# Mutating a minibinder against an HTH merR-type domain

The target was an HTH merR-type domain-containing protein from Actinomycetes.

Target sequence: MTAGLRPGEVAAAAGVNPQTLRYYERRGLVTEPARTNGGHRLYPPQTVTLLRVIKTAQRLGFTLDEVADLLEAATHRHGRRRHASPGLRARAEAKLGEVEQKIAELCVIRDTLREAVTAGCDDLVACAASPACPLPFEGLAVRPAQATGGCCAGGDTPC

Starting binder: GMGEVRRALRELNRAGIERPDMSEDEMFDAALEAAERAHAAMGLDEYEEAMAAARRIVGNPRLRETFMNLLQAMYQDKVLRNQ

Computed backbone of the complex, before any changes:
Amino acid sequence: MTAGLRPGEVAAAAGVNPQTLRYYERRGLVTEPARTNGGHRLYPPQTVTLLRVIKTAQRLGFTLDEVADLLEAATHRHGRRRHASPGLRARAEAKLGEVEQKIAELCVIRDTLREAVTAGCDDLVACAASPACPLPFEGLAVRPAQATGGCCAGGDTPC
Amino acid sequence: GMGEVRRALRELNRAGIERPDMSEDEMFDAALEAAERAHAAMGLDEYEEAMAAARRIVGNPRLRETFMNLLQAMYQDKVLRNQ
Repeated sequence: MTAGLRPGEVAAAAGVNPQTLRYYERRGLVTEPARTNGGHRLYPPQTVTLLRVIKTAQRLGFTLDEVADLLEAATHRHGRRRHASPGLRARAEAKLGEVEQKIAELCVIRDTLREAVTAGCDDLVACAASPACPLPFEGLAVRPAQATGGCCAGGDTPC
Repeated sequence: GMGEVRRALRELNRAGIERPDMSEDEMFDAALEAAERAHAAMGLDEYEEAMAAARRIVGNPRLRETFMNLLQAMYQDKVLRNQ
């Protein structure tokens, strides 16, 4: 009985504006919809799910080109070389590694700032002269936190 | 740069003045063309200036809103490409 959804209905259900839906169409992420006798676009309800997938992938850090590749791999193989495009698992593993690297870097920054605050570092020149100051004035070498190997090394808790 | 962005916006504004009866599809196509030109010329740090320029330059509210929504979507993707 469901005849399809108008652009505004699809966009609202997925939390995007209708121009973004039209843009995804133009980018080939969404198949061009059928039209009514009056020329209005009608989308299958599955389009809402597809838009949520696109939004989620972007939130996870995938570009629209990467999303297009993921969607293409899920439905069809590229004609040039089979298995040339990594599937979702391989791309997610790569993205996870990138995220874990960023978390580790932020944990070092957090620990360094925490130590500087505790040490009362108010004067950058005086702090740079003090061996107790944890700020990385000597390049990328950052004094390890007092609990070396804590928050970020194990990966057991978010830093 | 912003010079190219403002040129695209002026051309979009002129289209709106010359054809006030554009259909929704025609407005989308005109706004998309302008947004693609602006996005290609715009640096990451010029996004807010480009949006402010659109509010000042494009008189037709439907064209203005369409352009701004499209540029926002393109900008989101541009940010991800640079991470």

All structures and binding outcomes described here were predicted computationally rather than measured.

## 1. F28W and N69K

The first variant combined F28W and N69K. Binder Phe28, in helix 2, lay against target Arg22 and Arg26, while binder Asn69, in helix 4, touched target Asn17 and hydrogen-bonded to Gln19. Predicted affinity was essentially unchanged, so the starting binder remained the working design. Trp28 also reached target Tyr23, but the hydrogen bond disappeared, as did a salt bridge from binder Asp29 to target Arg26. Gains and losses may have canceled.

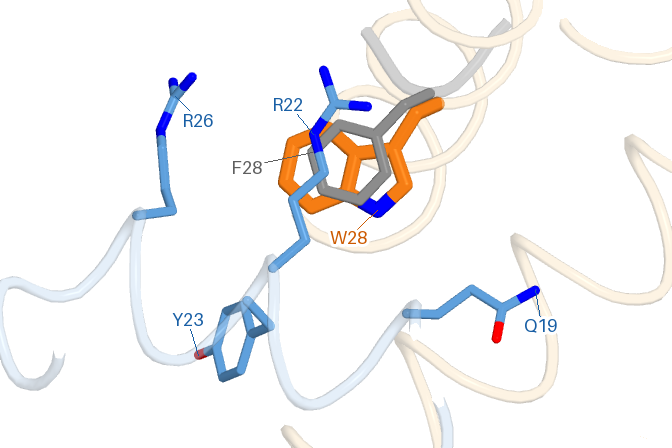
F28W beside target Gln19, Arg22, Tyr23 and Arg26, with the old side chain gray, the new one orange and target residues blue. In every panel, a dashed line is a polar contact in that particular model; the discussion ignores those that don't recur across predictions.

## 2. D25E and L80F

Binder Asp25 formed salt bridges with target Arg22, Arg35 and Arg41, and Leu80 rested on target Gln58, Gly61 and Thr63. Together, D25E and L80F scored far below the working design. The binder shifted: Glu25 paired with target Arg22 and Arg26, Phe80 met target Leu60, Gly61 and Val99, and Asp77 lost its salt bridge to target Arg27. Either larger side chain could have displaced it.

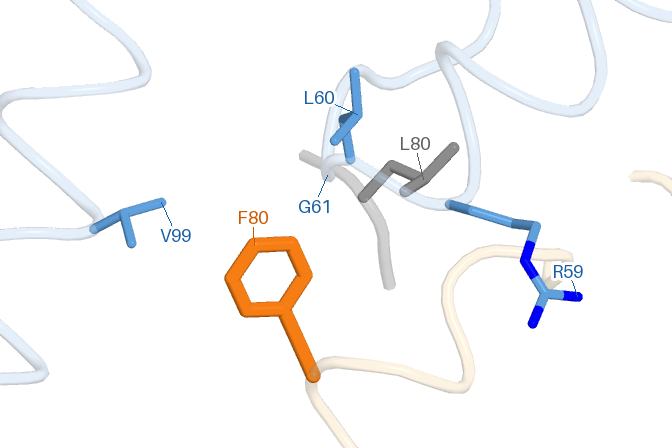
L80F near target Arg59, Leu60, Gly61 and Val99, with the old binder superimposed on the new pose.

## 3. L80V

L80V shortened the binder leucine lying against target Gln58, Gly61 and Thr63. The variant scored about level with the working design and was not kept. Valine touched target Gly61, Phe62 and Thr63, suggesting that a compact, branched hydrophobic group could still fit this loop.

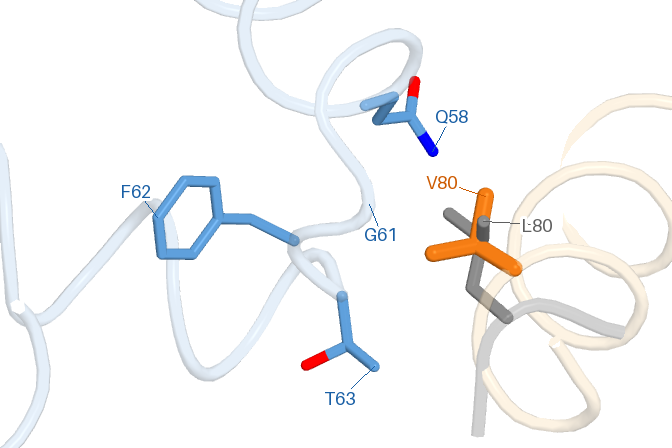
L80V with target Gln58, Gly61, Phe62 and Thr63.

## 4. Q83S

The binder's last residue, Gln83, only grazed target Lys102. With Q83S, predicted affinity was lower. Serine made the same marginal contact, so the contacts did not explain the decline.

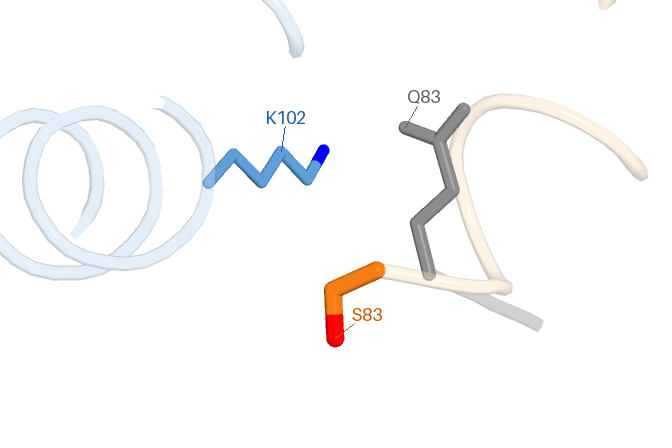
Q83S beside target Lys102.

## 5. D77I

Binder Asp77 formed a salt bridge with target Arg27, touched target Leu64 and hydrogen-bonded to its backbone. D77I was computed to be strongly unfavorable, and no reliable binding arrangement emerged. Isoleucine can supply neither the charge nor the hydrogen bond, so a polar anchor was probably lost.

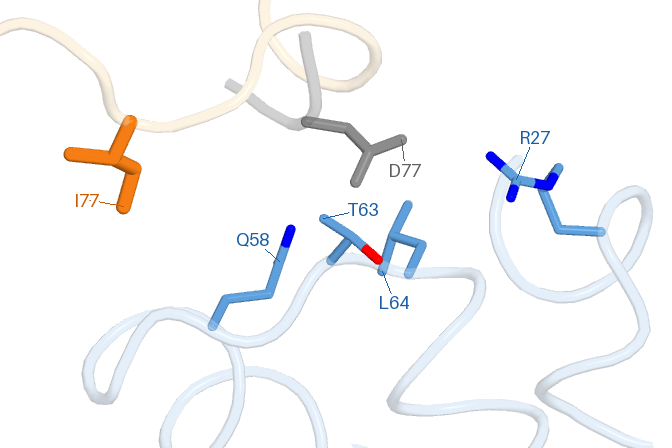
D77I overlaid on the earlier pose, near target Arg27, Gln58, Thr63 and Leu64.

## 6. L32M and K78M

L32M replaced a binder leucine touching target Arg26, while K78M replaced a lysine with no persistent target contact. The pair scored above the working design, and both mutations were carried forward. Met32 reached target Tyr23 as well as Arg26, whereas Met78 still lacked a steady partner. Flexible methionine settling against the aromatic ring was a plausible cause, although neither mutation was tested alone.

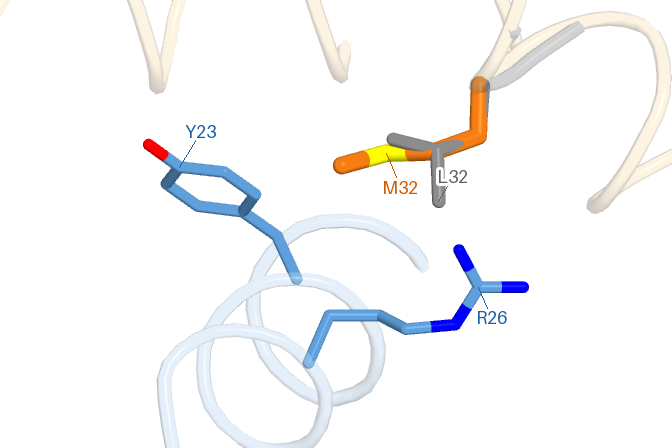
L32M with target Tyr23 and Arg26.

## 7. D29E

D29E lengthened the binder aspartate that paired with target Arg26. Predicted affinity hardly moved, and Asp29 was retained. Glutamate preserved the salt bridge, though binder Phe28 lost contact with that arginine. Either acid apparently served here.

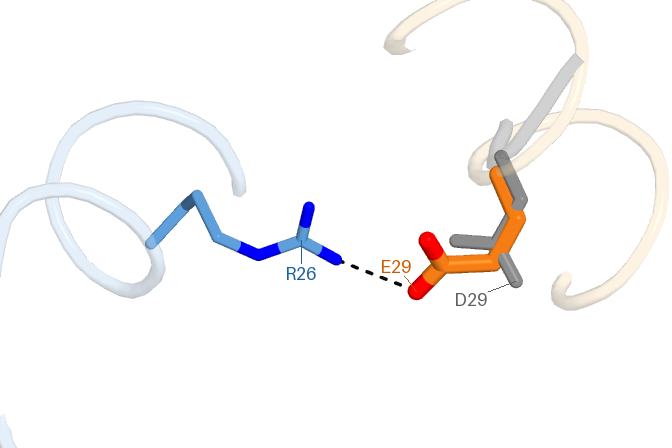
D29E beside target Arg26.

## 8. L80P

L80P put proline into binder helix 4, where leucine met target Gln58, Gly61 and Thr63. Predicted affinity was much lower. Pro80 made no lasting contact, the binder shifted, Asp77 lost its hydrogen bond to target Leu64, and Arg81 left target Thr63. Proline lacks a backbone amide hydrogen and may have distorted the end of the helix.

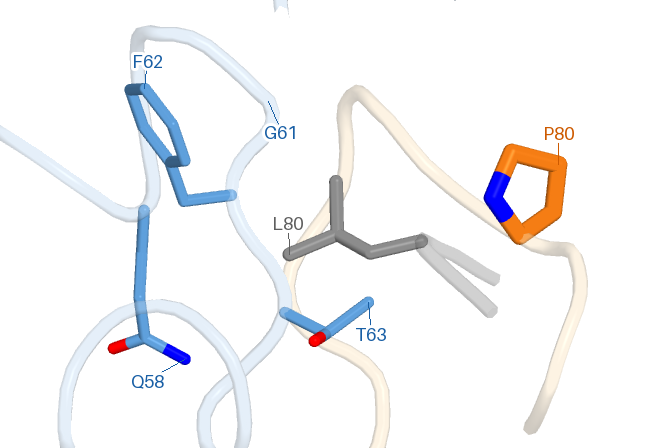
L80P near target Gln58, Gly61, Phe62 and Thr63.

## 9. L70E

Binder Leu70 sat against target Gln19 and Tyr23. The L70E variant scored far below the working design and could not be placed on the target with confidence. Burying a carboxylate without a compensating charge is costly, which probably made glutamate a poor match for this patch.

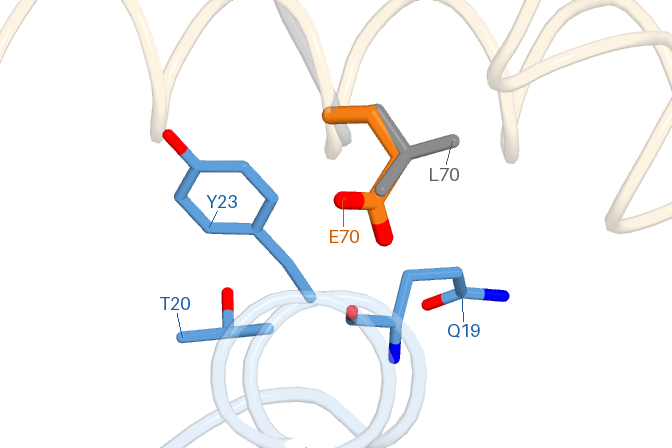
L70E superimposed on the earlier pose, with target Gln19, Thr20 and Tyr23.

## 10. M32A

M32A trimmed the binder methionine spanning target Tyr23 and Arg26 to a methyl group. The mutation was computed to be highly unfavorable, leaving the binding geometry uncertain. Alanine was presumably too short to fill the space that leucine or methionine had occupied.

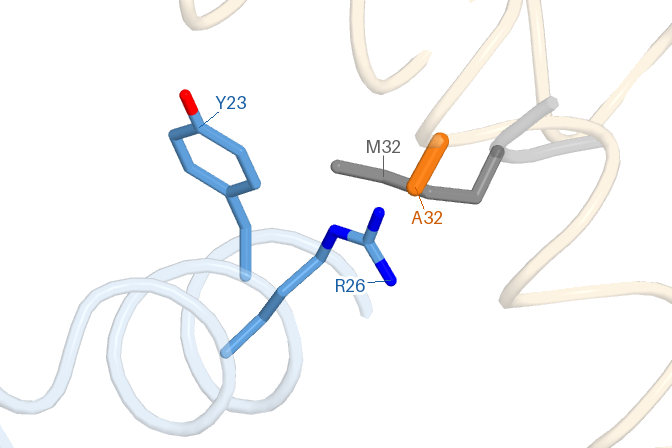
M32A beside target Tyr23 and Arg26.

## 11. R81H

Binder Arg81 touched target Thr63 and lay near the like charge of target Arg27. R81H gave a far lower predicted affinity. Histidine contacted target Gly61 and Thr63, but binder Leu80 lost Thr63 and binder Phe28 lost target Arg26. Disturbed packing may have outweighed any relief from charge repulsion.

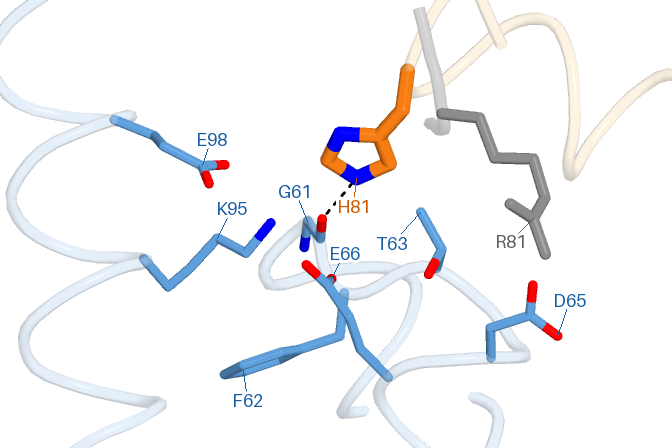
R81H amid target residues including Gly61, Phe62, Thr63 and Asp65.

## 12. L80M

L80M substituted an unbranched chain for the binder leucine on target Gln58, Gly61 and Thr63. It scored far below the working design. Methionine only brushed target Gln58 and Gly61. Since valine had been tolerated, shape seemed to matter here beyond hydrophobicity alone.

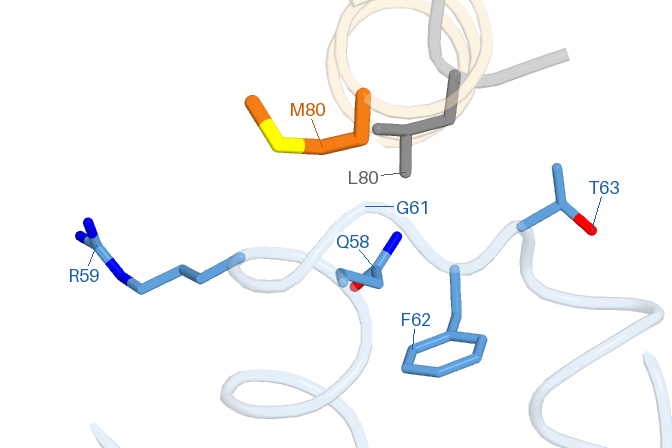
L80M with target Gln58, Arg59, Gly61, Phe62 and Thr63.

## 13. E33P and Q76E

Binder Glu33 had no stable target contact, and Gln76 only skimmed target Gln58. The combination of E33P and Q76E was computed to be very unfavorable. Glu76 gained a salt bridge to target Lys55, while Pro33 remained without a partner. Proline may have disrupted helix 2 next to binder Met32, but the two effects were not separated.

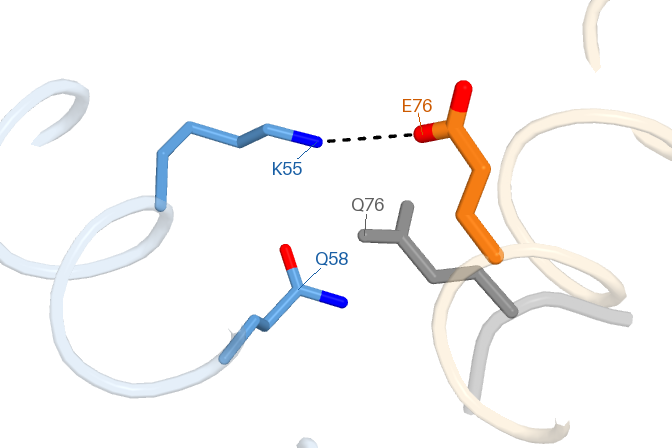
Q76E near target Lys55 and Gln58.

## 14. D29E and D77E

D29E and D77E extended two binder acids, the first paired with target Arg26 and the second with target Arg27 and the Leu64 backbone. Predicted affinity was lower. Glu29 kept its salt bridge. Glu77 kept the backbone hydrogen bond but lost target Arg27 and approached the negative charge of target Asp65. Because D29E alone had been neutral, the misplaced charge at position 77 was the likelier cause.

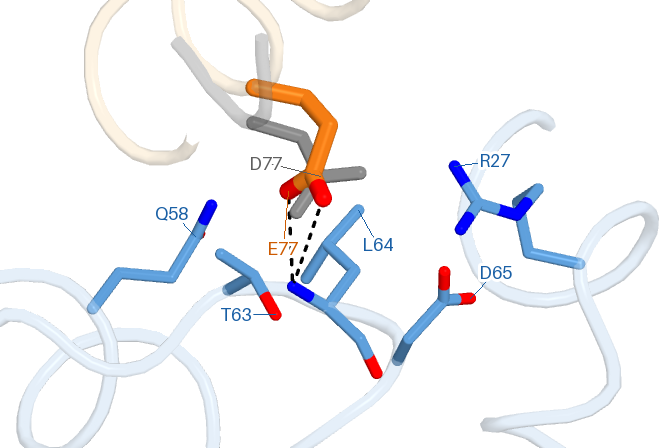
D77E with target Arg27, Gln58, Thr63, Leu64 and Asp65.

## 15. D25Q and Q76Y

D25Q neutralized the binder acid held by target Arg22, Arg35 and Arg41, and Q76Y enlarged a residue that scarcely reached target Gln58. This variant scored far below the working design, with no dependable model of the complex. Losing the charge facing the arginine cluster was a likely reason, though the bulky tyrosine could have contributed.

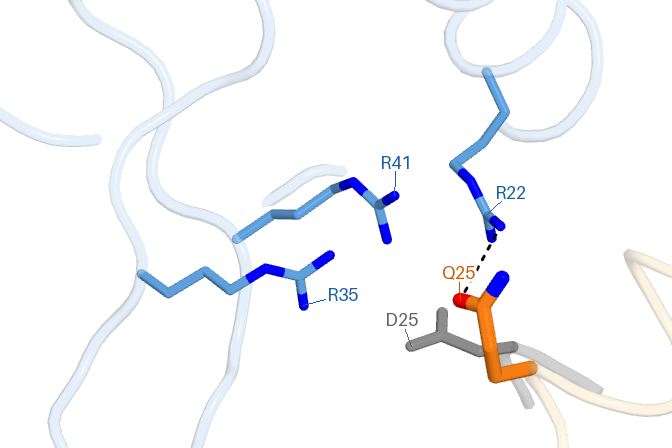
D25Q beside target Arg22, Arg35 and Arg41.

## 16. L80T and R81Q

Binder Leu80 contacted target Gln58, Gly61 and Thr63, and neighboring Arg81 also touched Thr63. With L80T and R81Q, predicted affinity was much lower. Thr80 met the same target residues as valine had, and Gln81 still touched target Thr63, so the contacts offered little explanation. Added polarity at position 80 or lost charge at 81 might have been responsible.

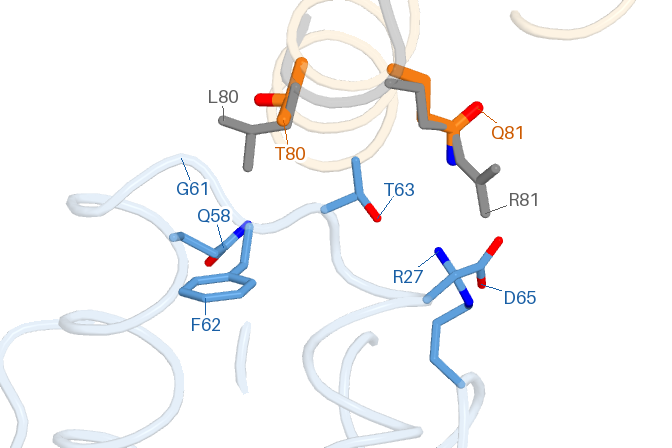
L80T and R81Q with target Arg27, Gln58, Gly61, Phe62, Thr63 and Asp65.

## 17. T66Y

Binder Thr66 lay against target Gln19. T66Y was computed to be favorable and joined the working design. Tyrosine had the same partner, so no new contact explained the gain, but its broad ring may have covered the glutamine more fully.

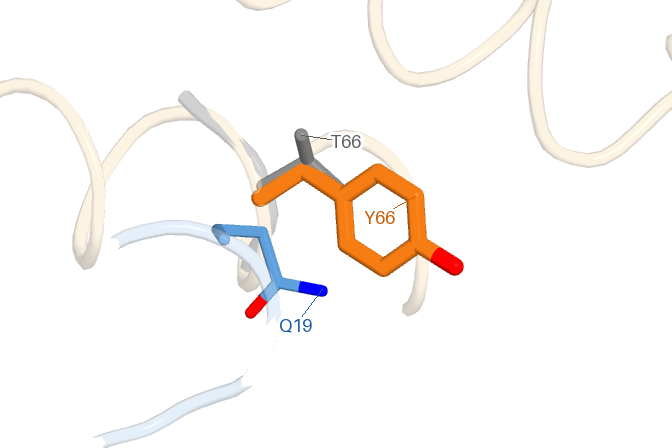
T66Y beside target Gln19.

## 18. L70N and A73V

L70N made the binder residue on target Gln19 and Tyr23 polar, while A73V enlarged a binder alanine that also touched Tyr23. The pair scored far below the working design, and no convincing complex was obtained. Loss of hydrophobic packing would agree with L70E, although valine might also have crowded the target ring.

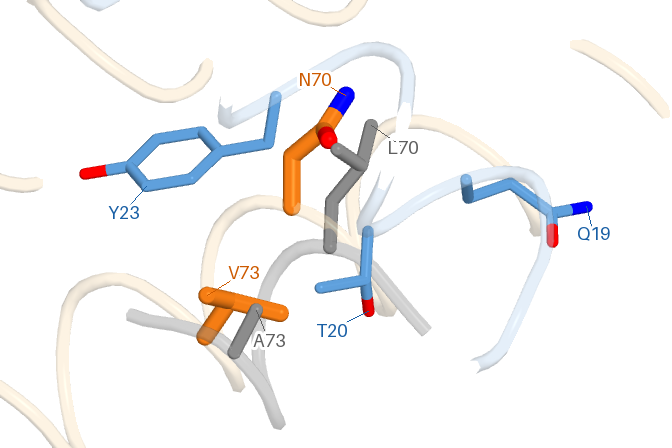
L70N and A73V near target Gln19, Thr20 and Tyr23.

## The final design and what the predictions favored

The best design was variant 17, which carried L32M, K78M and T66Y. Its predicted affinity was far higher than that of the starting binder, and its interface was modeled with confidence.

Final binder: GMGEVRRALRELNRAGIERPDMSEDEMFDAAMEAAERAHAAMGLDEYEEAMAAARRIVGNPRLREYFMNLLQAMYQDMVLRNQ

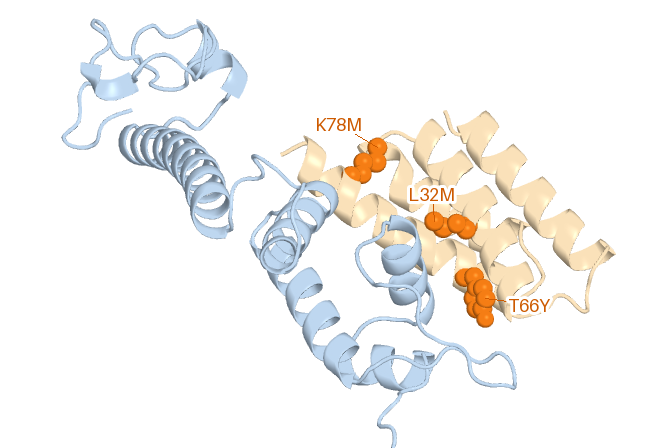
The final complex, with the target pale blue, the binder pale orange and side chains differing from the start as orange spheres.

The predictions favored well-placed acids opposite the target's arginines. Binder Asp25 engaged target Arg22, Arg35 and Arg41, while Asp77 linked target Arg27 and the Leu64 backbone. Every variant replacing either aspartate scored lower, although position 25 was never changed alone. In the final model, binder Glu36 rather than Asp29 paired with target Arg26.

Between these anchors, the favored surface was largely nonpolar. Binder Met32, Leu70, Ala73 and Met74 surrounded target Tyr23, while Phe28, Tyr66 and the hydrogen-bonding Asn69 met target Gln19. The predictions preferred a long hydrophobic side chain at binder position 32, tyrosine over threonine at 66, and leucine at 70. Against the target's Gly61 to Thr63 loop, they favored leucine or valine at binder position 80, with arginine at 81.

The changes to avoid, by these predictions, were lengthening or neutralizing the anchoring aspartates, shrinking position 32 to alanine, making position 70 polar, giving up the branched aliphatic shape at 80, and placing proline in either contacting helix.